Sequence variants of a minibinder for a fatty acid-binding protein

The target is the liver-type fatty acid-binding protein of Takifugu rubripes.

Target sequence: MSFSGKYQQVSQENFEPFMKAIGLPDEVIQQVKELKSTSEIEQNGNDFKITITTGPKVTVNKFTIGKETEMDTITGEKIKTVFHLDGNKLKVSLKGIESVTELADPNTITMTLGDVVYKTTSKRM

Starting binder sequence: MLQLIFQILLLVIKMQRRIRRHLPRGASRRARRRAYRIVKRLLPRVVREMTNPASDAEVMREADEAVEELDRKLVVVAATDEENN

Folding the sequences together gives this model.
Amino acid sequence: MSFSGKYQQVSQENFEPFMKAIGLPDEVIQQVKELKSTSEIEQNGNDFKITITTGPKVTVNKFTIGKETEMDTITGEKIKTVFHLDGNKLKVSLKGIESVTELADPNTITMTLGDVVYKTTSKRM
Amino acid sequence: MLQLIFQILLLVIKMQRRIRRHLPRGASRRARRRAYRIVKRLLPRVVREMTNPASDAEVMREADEAVEELDRKLVVVAATDEENN
């Protein structure tokens, strides 16, 4: 099964509560709350390349399911994580946030921090 | 948005780590509140750069400068707190 395609974010739920739980002040939340993301997924077996465009910023993430991935950060810290695929659900955890992407049309991204759940829905373009 | 959220989270964690480095466990609630207020003033500058079509190098430089400013201000916060206790 291939999840390749381009997806446009069409809705989100609990953005402000989630950002407050992360520790962001209201000014920062207002700066970013209207941004919408477009994603392009390229899948070849267990190898993924996901390109995310949020506003003017484009980010590319390459990883292989089950293998340690090293991510560059704006603080210069390198962090390591592992992406898992369970059926059509792409899972990753980072710094206490659990992320589950249900790869479908529409696809959903659910991010959980403690009791707070942020959800986005994206449709295939 | 997912990538933006993760990058902001990592910056927040780094700043919180710097607060813990400068303000020991016995520091006053006043000192901690002042430290968090400094973080709240510094974060918007970096996020504005993250959401701008600036280069990754410029965002990293702004983040480094914010953390350096935080470190300098925290020295003063810690010194003031020690004098008042």

All structures and binding effects described here are computed predictions, not experimental measurements.

We begin by changing binder Phe6 to Leu, Pro44 to Val and Met60 to Arg, in helices 1, 2 and 3 respectively. Phe6 rests on target Leu94 and Ile97, Pro44 meets target Glu27, Val28 and Gln31, and Met60 touches target Ile74. Does this variant bind less or more avidly than its parent sequence, the starting binder?

Prediction: About equally avidly, so the parent stays. Leu6 touches target Leu94 and Leu113, Val44 meets target Pro25 and Val28, and Arg60 hydrogen-bonds to the backbone of target Thr73. Gains and losses may cancel.

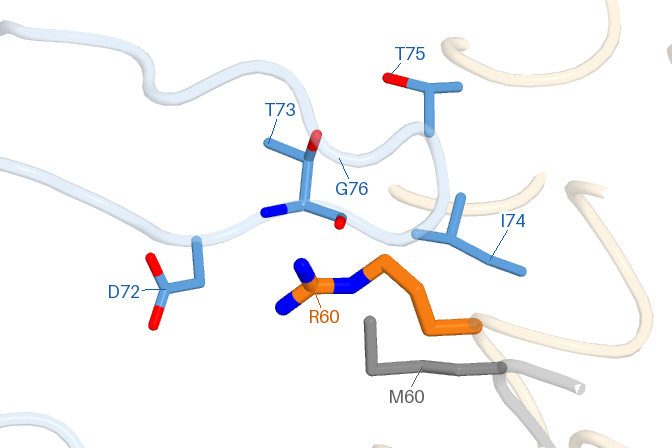
Binder Met60 (gray) to Arg (orange), with target residues Asp72 through Gly76 in blue. These views use one predicted model apiece and draw its polar contacts as dashes; some don't hold up in repeat predictions, and the text doesn't count them.

Binder Val47, in helix 2, lies against target Val28 and Gln31. Would Val47 to Thr make a stronger or a weaker candidate for binding?

Prediction: Neither; it seems equivalent. Threonine, similar in shape to valine, keeps the Val28 contact and hydrogen-bonds to Gln31, apparently an even trade. The parent keeps valine.

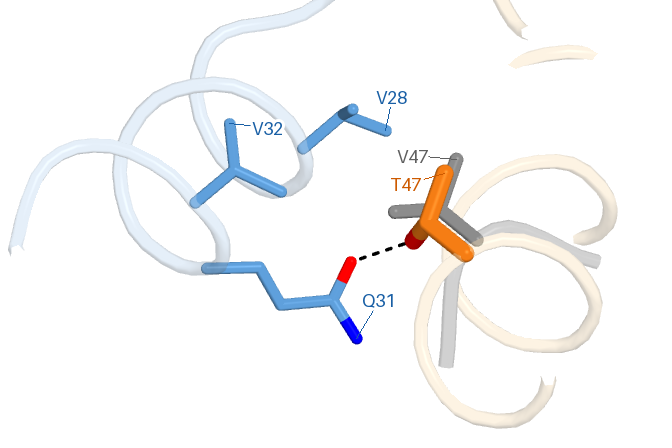
Binder Val47 to Thr, beside target Val28, Gln31 and Val32.

Binder Ile5, in helix 1, nestles against target Met19 and Tyr118. How would you describe the impact of Ile5 to Val on binding?

Prediction: Strongly negative, most likely, so isoleucine stays. Valine retains both partners and also touches target Phe15 and Met111, while binder Leu2 loses target Met111 and binder Leu4 loses target Val32. Being one carbon smaller, valine may fill this hydrophobic space less well and unsettle its neighbors.

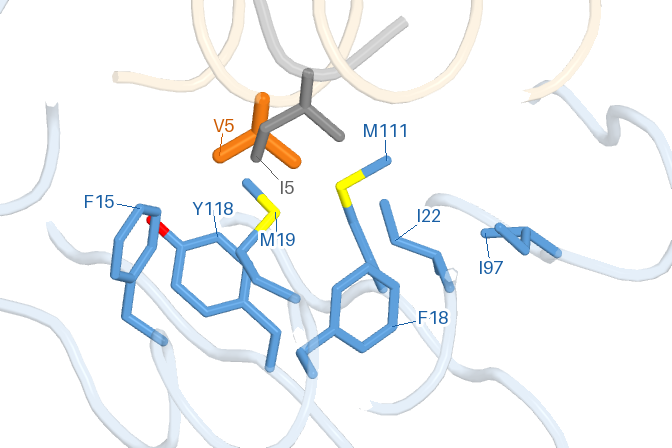
Binder Ile5 to Val, among target Phe15, Met19, Met111 and Tyr118.

In helix 1, binder Gln7 touches target Thr73 and Ile74 and hydrogen-bonds to the target backbone at Asp72 and Ile74. Is Gln7 to Leu worth pursuing?

Prediction: Not for binding; it is essentially unchanged. Leucine gives up both hydrogen bonds but still leans on Ile74, which suggests that those bonds add little net benefit.

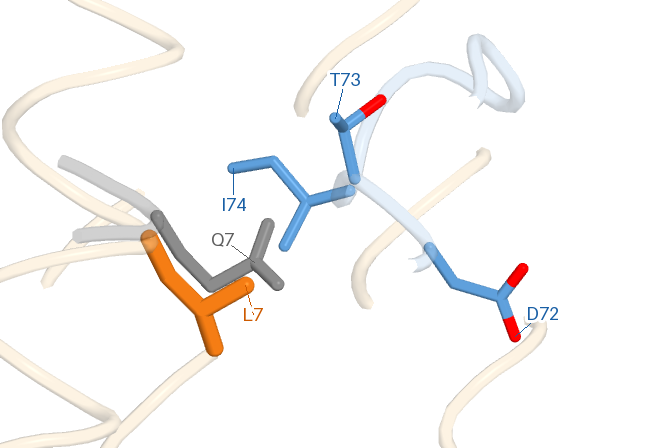
Binder Gln7 to Leu, next to target Asp72, Thr73 and Ile74.

Suppose instead we change that same Gln7 to Asn, along with Lys40 to Asp in helix 2, where the lysine touches target Pro25. Does this pair impair binding?

Prediction: No; binding is left intact, and the parent stands. The shorter Asn7 keeps the bond to the backbone of target Ile74, and Asp40 still touches Pro25. That proline is uncharged, which may be why reversing the charge is tolerated.

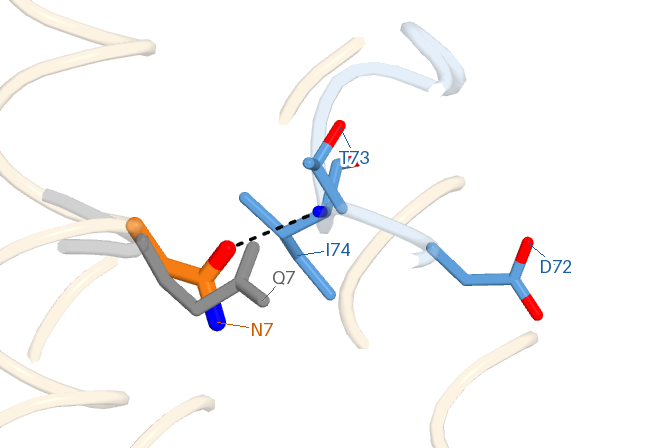
Binder Gln7 to Asn, with target Asp72, Thr73 and Ile74.

Now pair Lys40 to Asp, beside target Pro25, with Asn52 to Ser, in a binder loop where asparagine only grazes target Pro56. Can you tell me whether this variant binds less or more avidly?

Prediction: More avidly, and it becomes the parent sequence. Asp40 stays on Pro25, and the Ser52 backbone hydrogen-bonds to target Lys57, which loses its salt bridge to binder Asp56. Serine may let the loop settle more favorably, though neither mutation is tested alone.

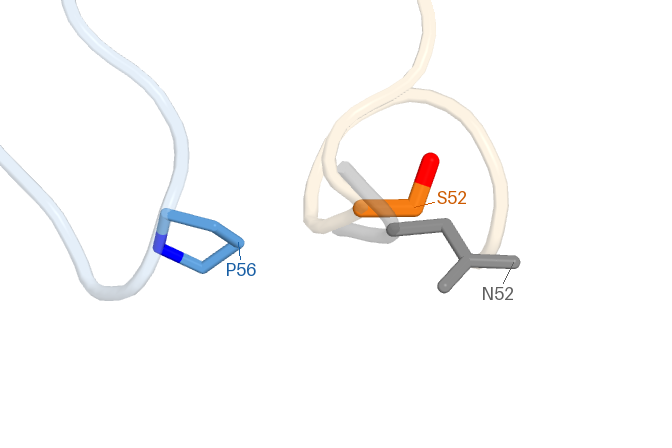
Binder Asn52 to Ser, near target Pro56.

Consider Met1 to Thr, Gln3 to Leu and Asp40 to Trp. At the binder's tip, Met1 touches target Leu35 and Tyr118, and its backbone bonds to target Ser37. Gln3 meets target Thr59 and hydrogen-bonds to target Asn61, while Asp40 sits on target Pro25. Would this be a stronger or a weaker candidate?

Prediction: Weaker, it seems, and it is set aside. Thr1 gains hydrogen bonds to target Gln9 and Tyr118, Leu3 shifts to target Ile52, and Trp40 bonds to the backbone of target Gly23. The new bonds may not repay the loss of methionine's bulk or of the Asn61 bond, but the three effects cannot be separated.

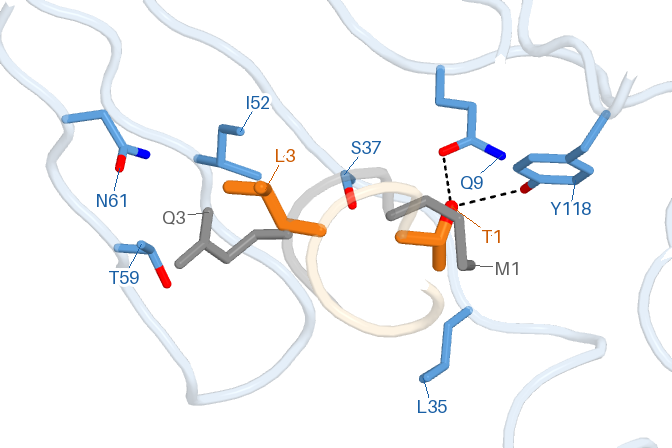
Binder Met1 to Thr and Gln3 to Leu, among target Gln9, Leu35, Ile52, Asn61 and Tyr118.

Binder Pro44 touches target Glu27 and Val28, with a backbone hydrogen bond to target Gln31, and the binder loop's Pro53 lies on target Pro56. What impact would Pro44 to Val with Pro53 to Thr have on binding?

Prediction: Negligible, most likely, so the parent is retained. The Gln31 bond disappears, but both new side chains keep the prolines' packing partners, which may be enough.

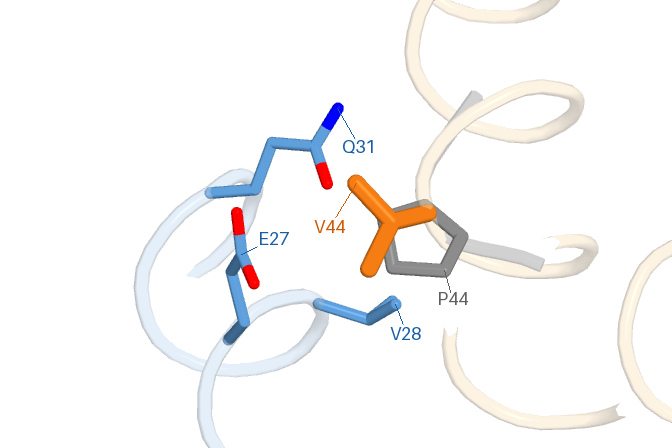
Binder Pro44 to Val, beside target Glu27, Val28 and Gln31.

In the current parent, binder Phe6 touches target Leu94, and binder Met60 touches target Ile74. Is Phe6 to Val with Met60 to Ile worth pursuing?

Prediction: Not for binding, which stays about the same. Val6 reaches target Leu94 and Lys95, while Ile60 only brushes Ile74. Neither original side chain appears essential.

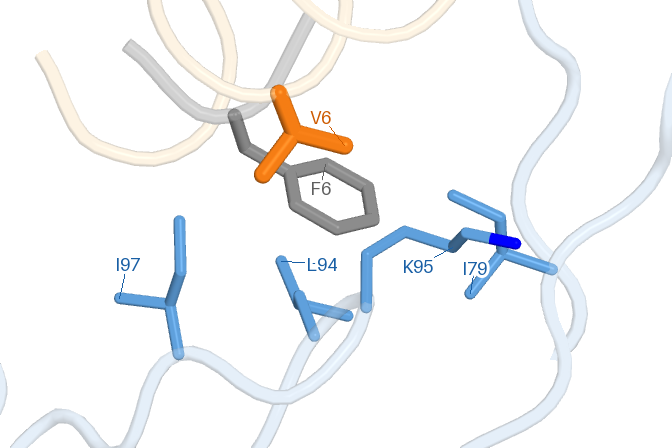
Binder Phe6 to Val, with target Ile79, Leu94, Lys95 and Ile97.

Return to Pro44 to Val and Pro53 to Thr, whose prolines lie by target Val28 and Pro56 respectively, and add Val59 to Thr in helix 3, where valine touches target Ile74. Does this combination impair binding?

Prediction: No, it improves binding slightly, and all three mutations enter the parent sequence. Each new side chain keeps its predecessor's packing partners, and binder Ser52 loses its bond to target Lys57. The first two mutations were neutral together, so Thr59 seems to tip the balance in this setting, though its contacts do not show why.

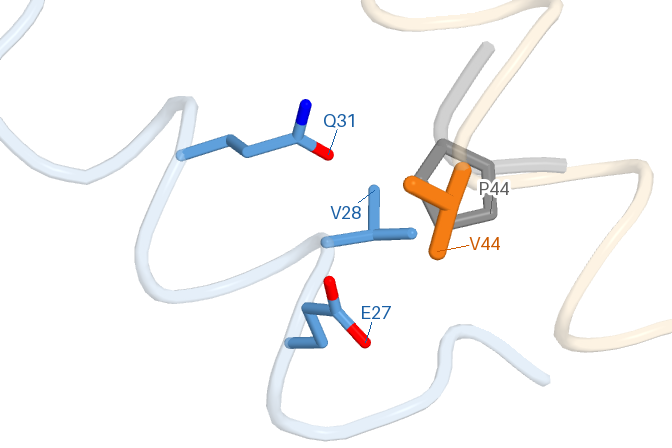
Binder Pro44 to Val, shown with target Glu27, Val28 and Gln31.

Binder Thr53 now rests on target Pro56. With Thr53 to Pro, does the variant bind less or more avidly than the parent?

Prediction: About equally avidly, and Thr53 remains. Proline touches the same target residue, so either side chain seems to serve in this loop.

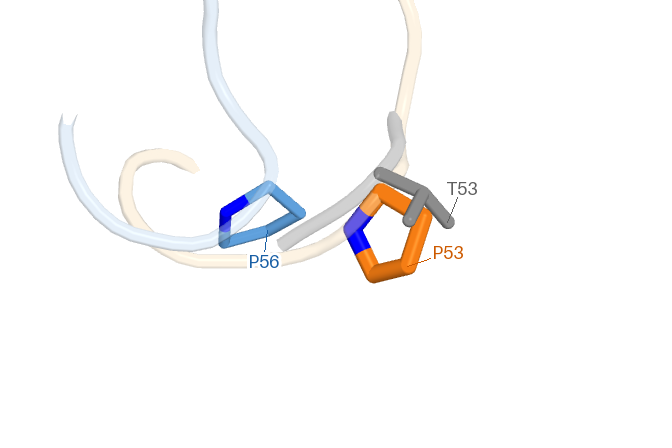
Binder Thr53 to Pro, next to target Pro56.

Back in helix 1, binder Ile8 contacts target Leu24. Would Ile8 to Leu give a stronger or a weaker candidate?

Prediction: Slightly stronger, it seems, and Leu8 is carried forward. It touches the same Leu24, while elsewhere binder Ser52 regains its backbone bond to target Lys57. Leucine branches farther from the backbone than isoleucine, which may suit the helix or the local fit a little better.

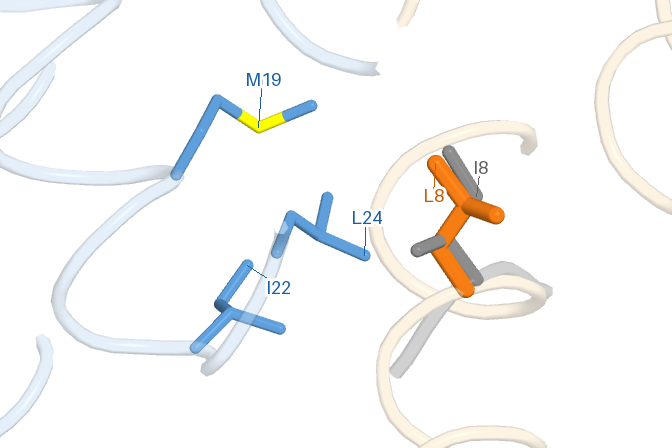
Binder Ile8 to Leu, among target Met19, Ile22 and Leu24.

In helix 2, binder Arg48 skims target Gln31 and binder Met50 leans on target Ile74, while the loop's Thr53 meets target Pro56. How would you describe the combined impact of Arg48 to Thr, Met50 to Glu and Thr53 to Trp?

Prediction: Negative, most likely, so none is kept. Thr48 hydrogen-bonds to Gln31 and Trp53 covers target Pro56 and Lys57, but Glu50 finds no lasting partner and binder Ser52 loses its bond. A charge near hydrophobic Ile74, or a bulky ring in the loop, could be responsible.

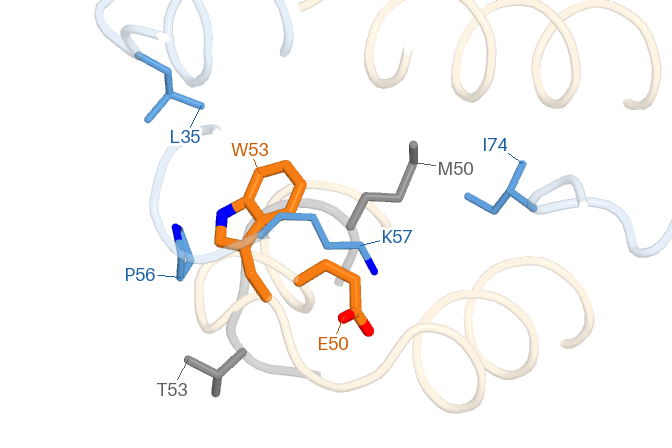
Binder Thr53 to Trp and Met50 to Glu, with target Leu35, Pro56, Lys57 and Ile74.

Take Gln7 to Asn, Glu49 to Ala and Glu62 to Val. Binder Gln7 bonds to the target backbone at Asp72 and Ile74, Glu49 in helix 2 scarcely reaches target Lys57, and Glu62 in helix 3 has no consistent target contact. Is this variant worth pursuing?

Prediction: Not for binding; it hardly changes. Asn7 retains the Ile74 bond, as before. Ala49 and Val62 remain at or beyond the edge of the interface, which probably limits their influence.

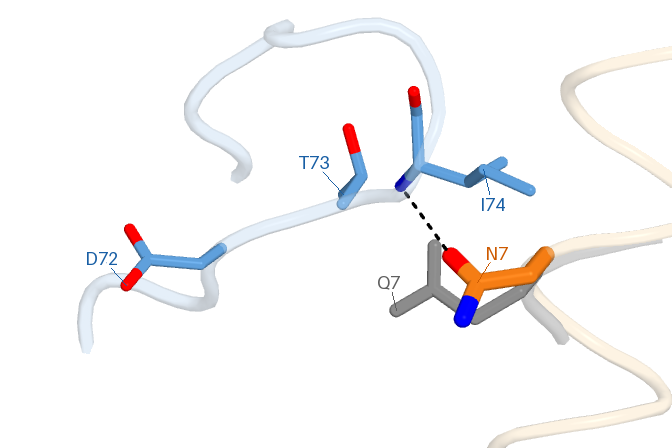
Binder Gln7 to Asn, alongside target Asp72, Thr73 and Ile74.

Binder Phe6 now lies against target Leu94, Ile97 and Met111. Does Phe6 to Leu, on its own, impair binding?

Prediction: No; binding is left intact, though the parent keeps Phe6. Leucine contacts target Ile79, Leu94 and Lys95. Together with the earlier leucine and valine variants, this suggests a patch that accepts hydrophobic side chains of several sizes.

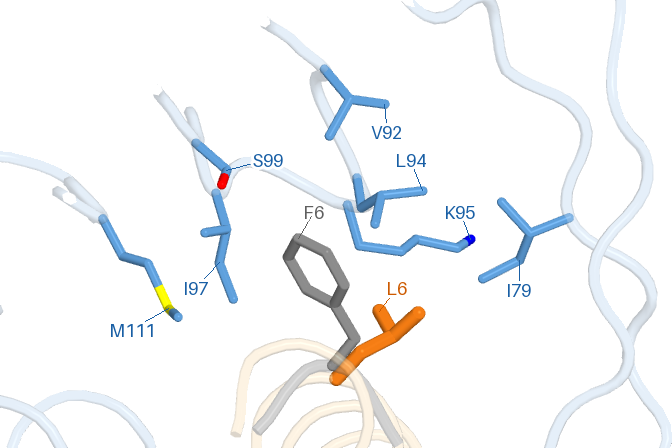
Binder Phe6 to Leu, among target Ile79, Leu94, Lys95, Ile97 and Met111.

Binder Leu9, in helix 1, touches target Ile22, Lys95 and Ile97. Binder Asp40 sits on target Pro25, and Ala63, in helix 3, meets target Ile74. With Leu9 to Phe, Asp40 to Phe and Ala63 to Ile, does the variant bind less or more avidly?

Prediction: More avidly, and all three are kept. Phe9 adds target Leu113 to the old partners, Phe40 lies on Pro25, and Ile63 stays on Ile74, although binder Met50 loses contact there. Larger hydrophobic side chains plausibly cover these surfaces more fully, but no single mutation can take the credit.

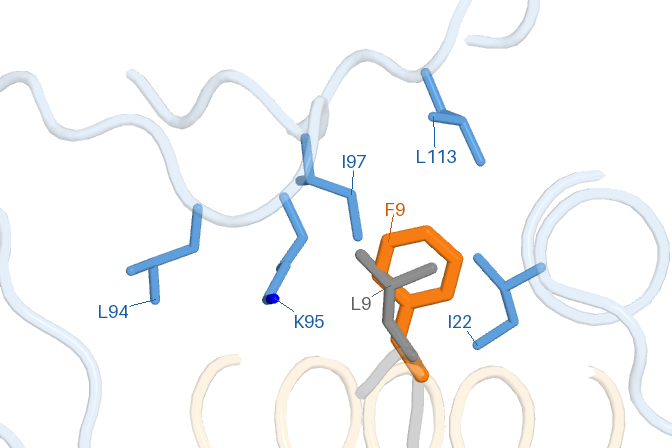
Binder Leu9 to Phe, with target Ile22, Leu94, Lys95, Ile97 and Leu113.

This variant is the best overall, with a confidently modelled interface and far better predicted binding than the start. It differs from the starting binder by carrying Leu8, Phe9, Phe40, Val44, Ser52, Thr53, Thr59 and Ile63.

Final binder sequence: MLQLIFQLFLLVIKMQRRIRRHLPRGASRRARRRAYRIVFRLLVRVVREMTSTASDAETMREIDEAVEELDRKLVVVAATDEENN

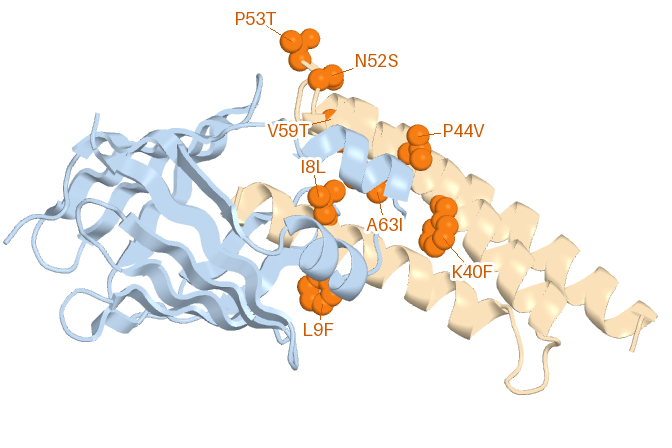
The whole final complex, with the target pale blue, the binder pale orange and the side chains that differ from the start as orange spheres.

What, then, does this target want from a binder? The predictions favor a largely hydrophobic helix 1 carrying the interface. The clearest preference is for Ile5, against target Phe18, Met19, Met111 and Tyr118. Leucine is slightly preferred at binder position 8, against target Leu24, while position 6 accepts Phe, Leu or Val, and position 7 can do without its hydrogen bonds.

The predictions also favor, as a group, large hydrophobic residues at binder positions 9, 40 and 63, facing target Leu113, Pro25 and Ile74 respectively. Small polar residues suit binder positions 52 and 59, at least alongside the mutations that accompany them.

They argue most strongly against shrinking binder Ile5 to valine. They also disfavor the combinations that replace binder Met1 and Gln3, or that put Glu at position 50 and Trp at 53. Both combinations add hydrogen bonds yet are predicted to bind worse, so preserving a snug hydrophobic fit appears the safer priority.